The target was the flagellar protein FliS from Planctomycetota.

Target sequence: MSQLGIYRKQSLSGGWTRIEMLVQIYDRAIASLDICCDALANGDNSLFSRHLIISQKAIVALHAGLKPEEDEVAYNVARLLHFVVVSIGEGRFADASRILKQLRSGFAAIIEEANQLEREGKIPAMASHDSYQSTA

Starting nanobody, numbered sequentially along the chain: QVQLVESGGGLVQPGGSLRLSCAASGSILIFNSVGWYRQAPGEQRESVASMKLNGDANYADSVKGRFTISRDNAKNTVALQMNSLKPEDTAVYYCHAGVSFRGIKGEYWGQGTQVTVSS

All structures and effects on binding described here were computed, and none was measured experimentally.

The first variant combined I30H+L53N+I104Y. In the starting design, which served as the initial reference, binder Ile30 in CDR1 packed against target Gly106, Phe107 and Ile110. Leu53 in CDR2 lay on target Glu72, Val73 and Asn76, and Ile104 in CDR3 met target Ile110 and Ala114. Predicted binding was weaker than for the reference. No reliable pose emerged. Placing polar groups at these aliphatic positions probably cost hydrophobic packing, although no single swap could be blamed.

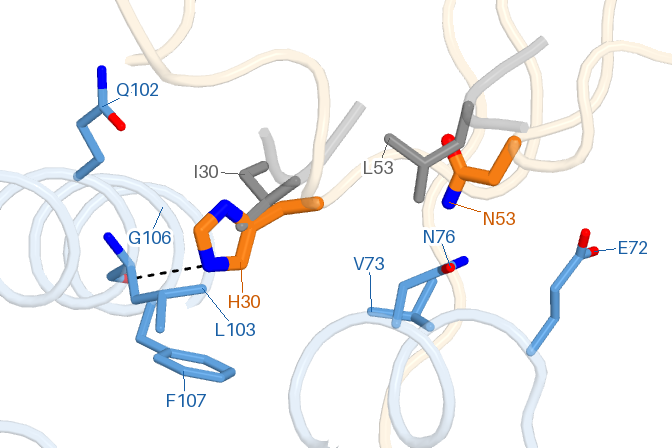
I30H and L53N near target Glu72, Val73, Asn76 and Phe107, with old side chains in gray, new ones in orange and target residues in blue. The close-ups each come from a single predicted structure, whose polar contacts are dashed; the discussion ignores those that don't recur across predictions.

In L29D+N32R+F101Y, binder Leu29 had contacted target Leu80, Gln102 and Leu103, while Asn32, also in CDR1, had grazed target Glu72 and Val73. Phe101 in CDR3 had sat among target Leu66, Val73, Ala74 and Phe107. Modelled target engagement was reduced relative to the reference. The binder could not be placed with confidence. Added charges and a hydroxyl may have suited these largely nonpolar surfaces poorly.

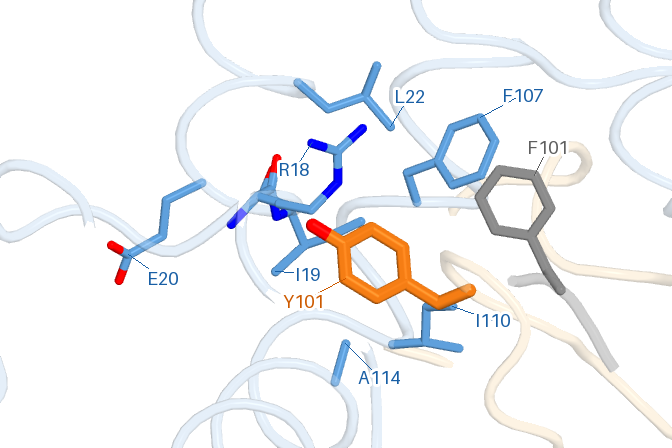
F101Y laid onto the reference pose, with target Arg18, Ile19, Leu22, Phe107 and Ile110.

F101R alone replaced the binder ring that lay against target Leu66, Val73, Ala74 and Phe107. Predicted binding deteriorated after this swap. The model gave no dependable pose, but a likely reason was the cost of burying a charged guanidinium group in a hydrophobic patch.

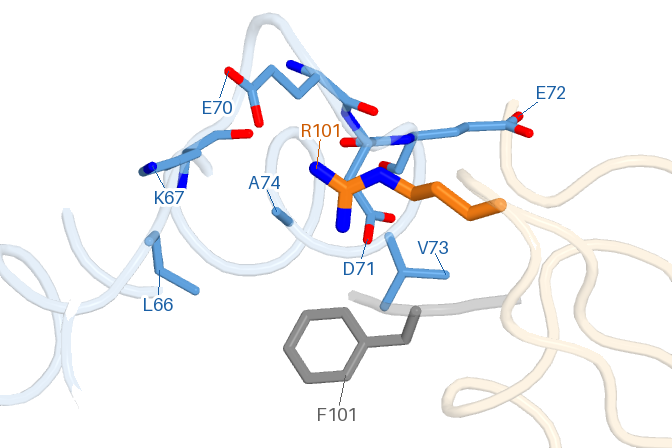
F101R laid onto the reference pose, with target Leu66, Lys67, Asp71, Val73 and Ala74.

S27T altered a CDR1 serine that rested on target Gln102 and hydrogen-bonded to that residue's backbone, while its own backbone bonded to target Ser105. With S27T, the binder was expected to bind less avidly. Its placement was uncertain. Threonine retains a hydroxyl, so its extra methyl group may have crowded the close approach to the target helix or turned the hydroxyl away.

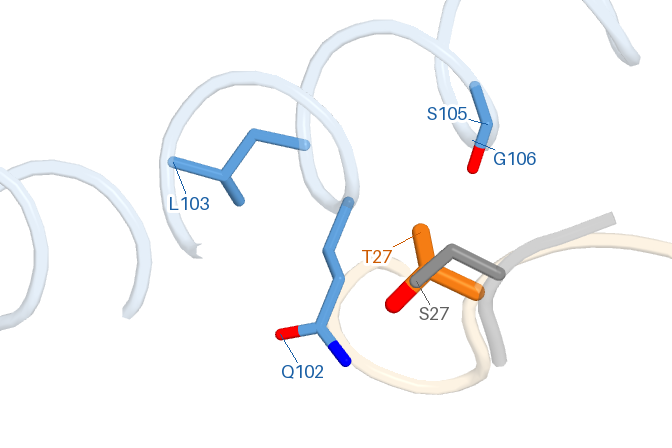
S27T beside target Gln102, Leu103, Ser105 and Gly106.

I104P changed the CDR3 isoleucine that touched target Ile110 and Ala114. The variant underperformed the reference in predicted binding and yielded no trustworthy pose. Proline has less reach than isoleucine and restricts the backbone, so it may have both reduced packing and distorted the loop.

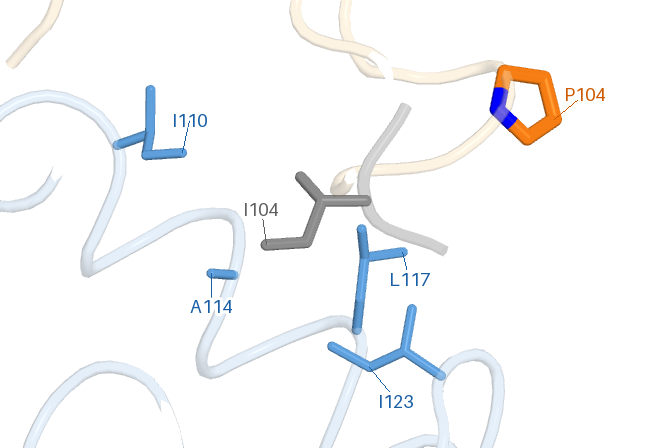
I104P laid onto the reference pose, with target Ile110, Ala114, Leu117 and Ile123.

K105N replaced a CDR3 lysine that only brushed target Leu117. Against the reference, predicted binding was about equivalent. Binder Asn105 made no persistent target contact, although binder Val2 gained a backbone-to-backbone hydrogen bond with target Ala109. The side chain at position 105 seemed to contribute little, and the swap was not kept.

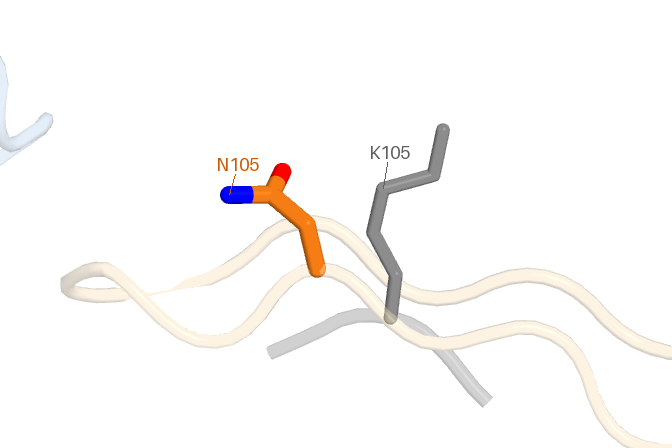
K105N, with no target residue near enough to be drawn.

G26T+F101R+Y108L involved both CDR1 and CDR3. Binder Gly26 had lightly touched target Ser105, Phe101 had occupied the patch around target Val73 and Phe107, and Tyr108 had packed against and hydrogen-bonded to target Glu113. Computed engagement fell relative to the reference, which was still the starting design. No reliable complex was obtained. F101R had been unfavorable alone and could have accounted for the decline, leaving the effects of the other swaps unresolved.

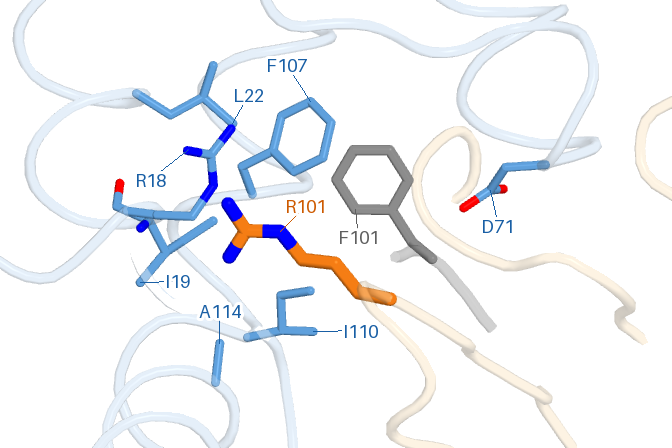
F101R from the combined variant laid onto the reference pose, with target Arg18, Ile19, Asp71 and Phe107.

F31L exchanged a CDR1 phenylalanine that had no stable contact with the target. Predicted binding improved, and the variant became the reference. Binder Leu31 also lacked a stable target contact, so direct interactions did not explain the gain. The smaller side chain may have let the loop settle differently, with consequences for its contacting neighbors.

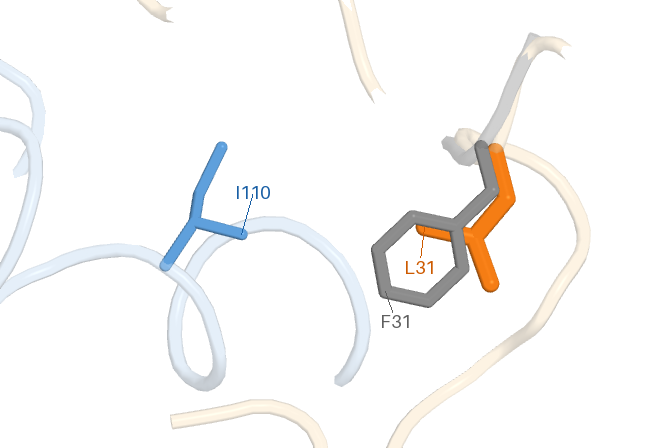
F31L with target Ile110.

S100N, made on this new background, changed a CDR3 serine that skimmed target Asp71 and Val73. The binder was expected to bind much as before. Its Asn100 touched the same residues just as lightly, and its Val99 picked up packing against target Ile110. This marginal position appeared to accept either small polar side chain. The reference was unchanged.

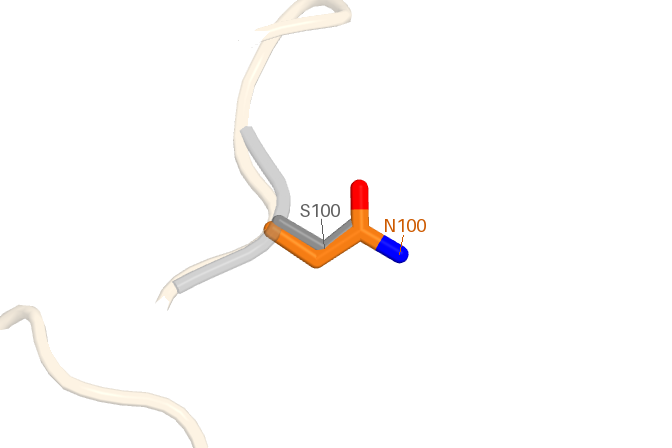
S100N, with no target residue close enough to be shown.

The next variant was L29V+L53Q+I104V. In the reference, binder Leu29 lay against target Leu80 and Gln102, and its backbone hydrogen-bonded to target Asn76. Leu53 covered target Glu72, Val73 and Asn76, and Ile104 now reached target Ile19, Ala114 and Leu117. The set underperformed the reference in the prediction. Binder Val29 lost target Gln102 but kept the other contacts. Gln53 gained a hydrogen bond to the backbone of target Val73 but no longer packed against Glu72. Val104 met target Glu113 and Ala114, losing Ile19 and Leu117, and binder Arg102 lost its backbone hydrogen bond to target Asp71. Lost packing plausibly outweighed the new bond, though the swaps were not separated.

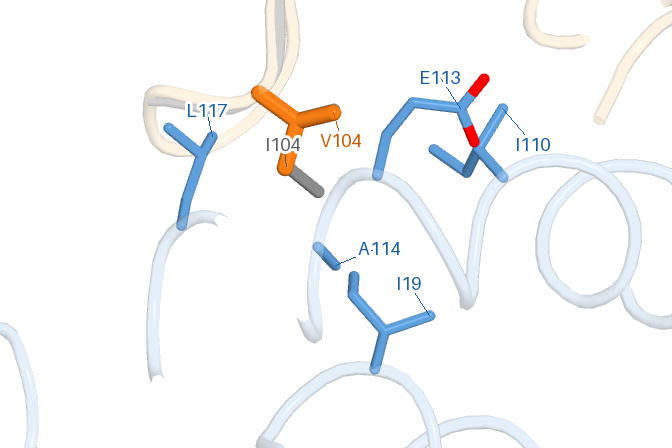
I104V with target Ile19, Ile110, Glu113, Ala114 and Leu117.

L53F put an aromatic ring in place of the CDR2 leucine lying across target Glu72, Val73 and Asn76. Predicted binding was far weaker than for the reference. Binder Phe53 retained contact only with target Asn76. Hydrophobicity alone was apparently insufficient here, and the larger, flat ring probably could not follow the surface as leucine did.

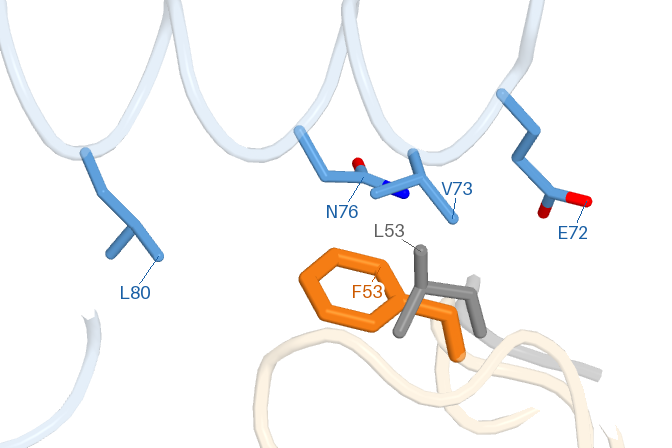
L53F beside target Glu72, Val73, Asn76 and Leu80.

L53I+F101L+Y108F altered the same leucine, along with binder Phe101, then against target Val73, Ala74 and Phe107, and binder Tyr108, the hydrogen-bond partner of target Glu113. Modelled engagement was greatly reduced relative to the reference, and the pose was unresolved. Although chemically conservative, the swaps moved a branch point, removed an aromatic ring and deleted a bonding hydroxyl. Any of these changes could have contributed.

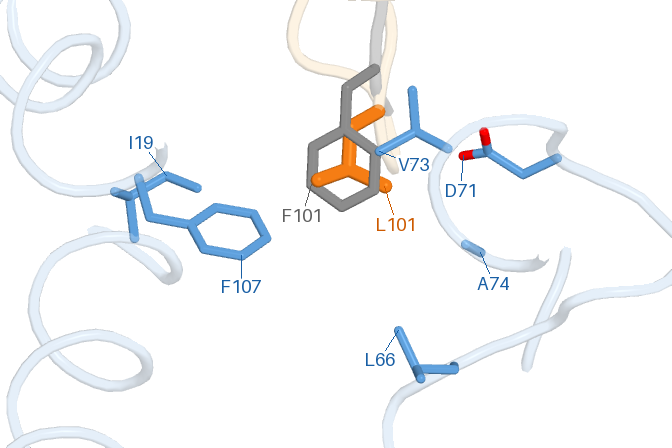
F101L among target Ile19, Leu66, Val73, Ala74 and Phe107.

L53R introduced a positive charge where the binder's leucine had packed against target Glu72, Val73 and Asn76. Predicted binding deteriorated sharply. No dependable pose was found, despite the nearby glutamate as a possible partner. As with phenylalanine, the result suggested that this site depended on the compact nonpolar shape of leucine.

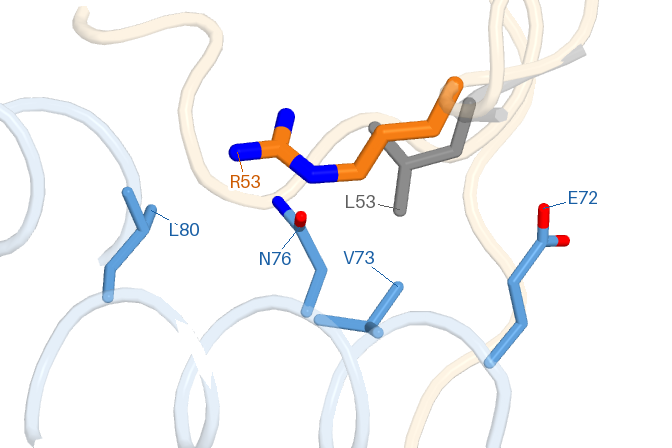
L53R laid onto the reference pose, with target Glu72, Val73, Asn76 and Leu80.

N32R was then made alone, at the CDR1 asparagine that lightly touched target Glu72 and Val73. With this swap, the binder was expected to bind much less avidly. It could not be positioned reliably. There may have been too little room for arginine, or the asparagine may have supported the loop's shape. The same swap could have contributed to the earlier decline with L29D+N32R+F101Y.

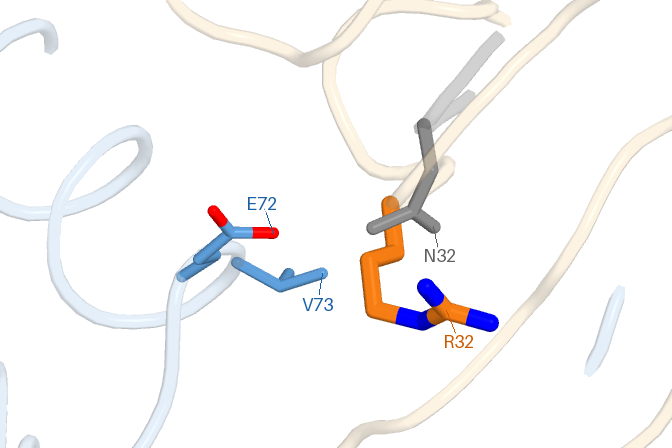
N32R near target Glu72 and Val73.

G106L added a side chain to a CDR3 glycine that had only glancing contact with target Glu113. The variant outperformed the reference in predicted binding and replaced it, carrying F31L forward. Binder Leu106 packed against target Glu113 and Leu117, while binder Ile104 gave up its contact with the latter. Elsewhere, binder Gln1 met target Glu113, Val2 formed a backbone-to-backbone hydrogen bond with target Ala109, and the Asn54 backbone bonded to target Glu72. The leucine probably helped by covering helical surface that glycine could not reach.

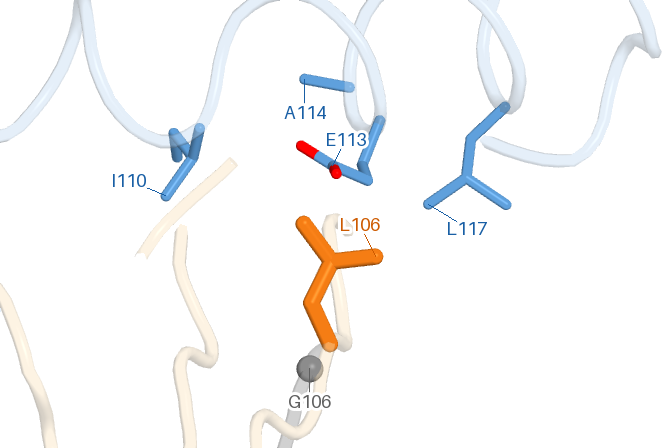
G106L with target Ile110, Glu113, Ala114 and Leu117.

K52R+S100N+R102D spanned CDR2 and CDR3. Binder Lys52 had grazed target Glu72, and Ser100 had grazed target Asp71 and Val73. Binder Arg102 had packed against target Met126 and hydrogen-bonded to the backbone of target Gly65, while its own backbone bonded to target Asp71. Predicted binding was stronger than for the reference, and all three swaps were kept. Binder Arg52 formed a salt bridge with target Glu72, and Asp102 formed one with target Arg18 while preserving the bond to Asp71. Binder Asn100 remained peripheral, and Phe101 traded target Ala74 for Ile110. Charge pairing was the likely source of the gain, particularly as binder Arg102 had sat near the like-charged target Arg18 in the starting design. S100N had been about neutral earlier, but neither of the other swaps was tested alone.

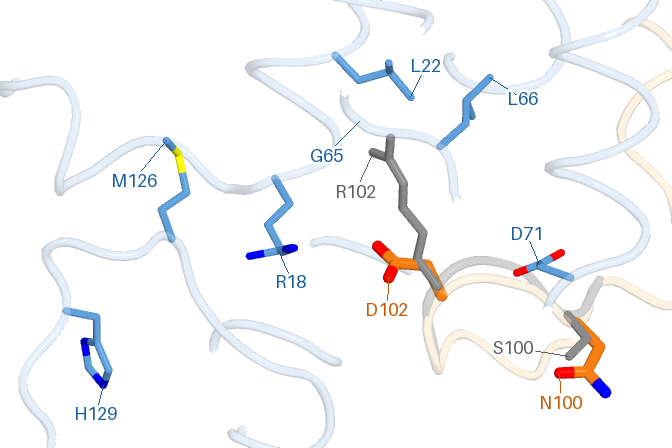
R102D and S100N with target Arg18, Gly65, Asp71 and Met126.

The best design overall carried F31L+K52R+S100N+R102D+G106L. It was predicted to bind far better than the starting nanobody, and its interface was modelled with confidence.

Final sequence: QVQLVESGGGLVQPGGSLRLSCAASGSILILNSVGWYRQAPGEQRESVASMRLNGDANYADSVKGRFTISRDNAKNTVALQMNSLKPEDTAVYYCHAGVNFDGIKLEYWGQGTQVTVSS

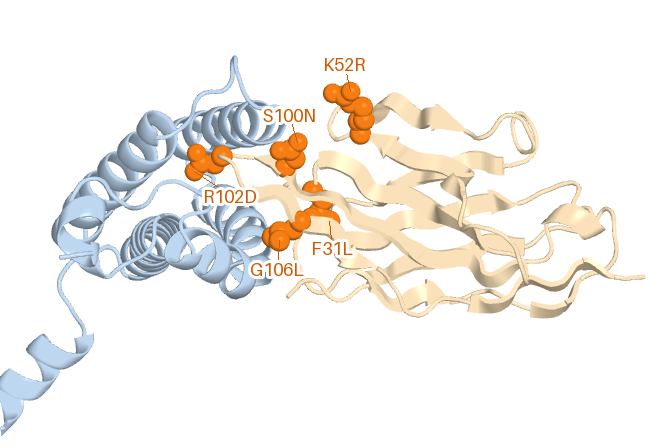
The whole final complex, with the target in pale blue, the binder in pale orange and side chains that differ from the start as orange spheres.

Taken together, the predictions favored a binder that covered the nonpolar helical surface around target Val73, Phe107 and Ile110 with aliphatic Ile30 and Val99 and aromatic Phe101. Binder Ile104 and Leu106 extended that packing toward target Ala114, Leu117 and Ile123, and leucine was the preferred shape at binder position 53, against target Glu72, Val73 and Asn76. Around this core, the favored design used a small Ser27 and a Leu29 at target Gln102, and a hydrogen-bonding Tyr108 at target Glu113. It also matched charges, with a basic residue at binder position 52 facing target Glu72 and an acidic one at 102 facing target Arg18. Leucine was favored over phenylalanine at binder position 31 despite making no lasting contact, and positions 100 and 105 tolerated asparagine.

The predictions disfavored arginine at binder positions 32, 53 and 101, phenylalanine at 53, threonine at 27 and proline at 104, as well as the combinations that shortened the packing residues or made them polar. A nearby opposite charge on the target was not sufficient reason to add a charged side chain: the favored salt bridges arose at positions that were already charged, with the hydrophobic core left in place.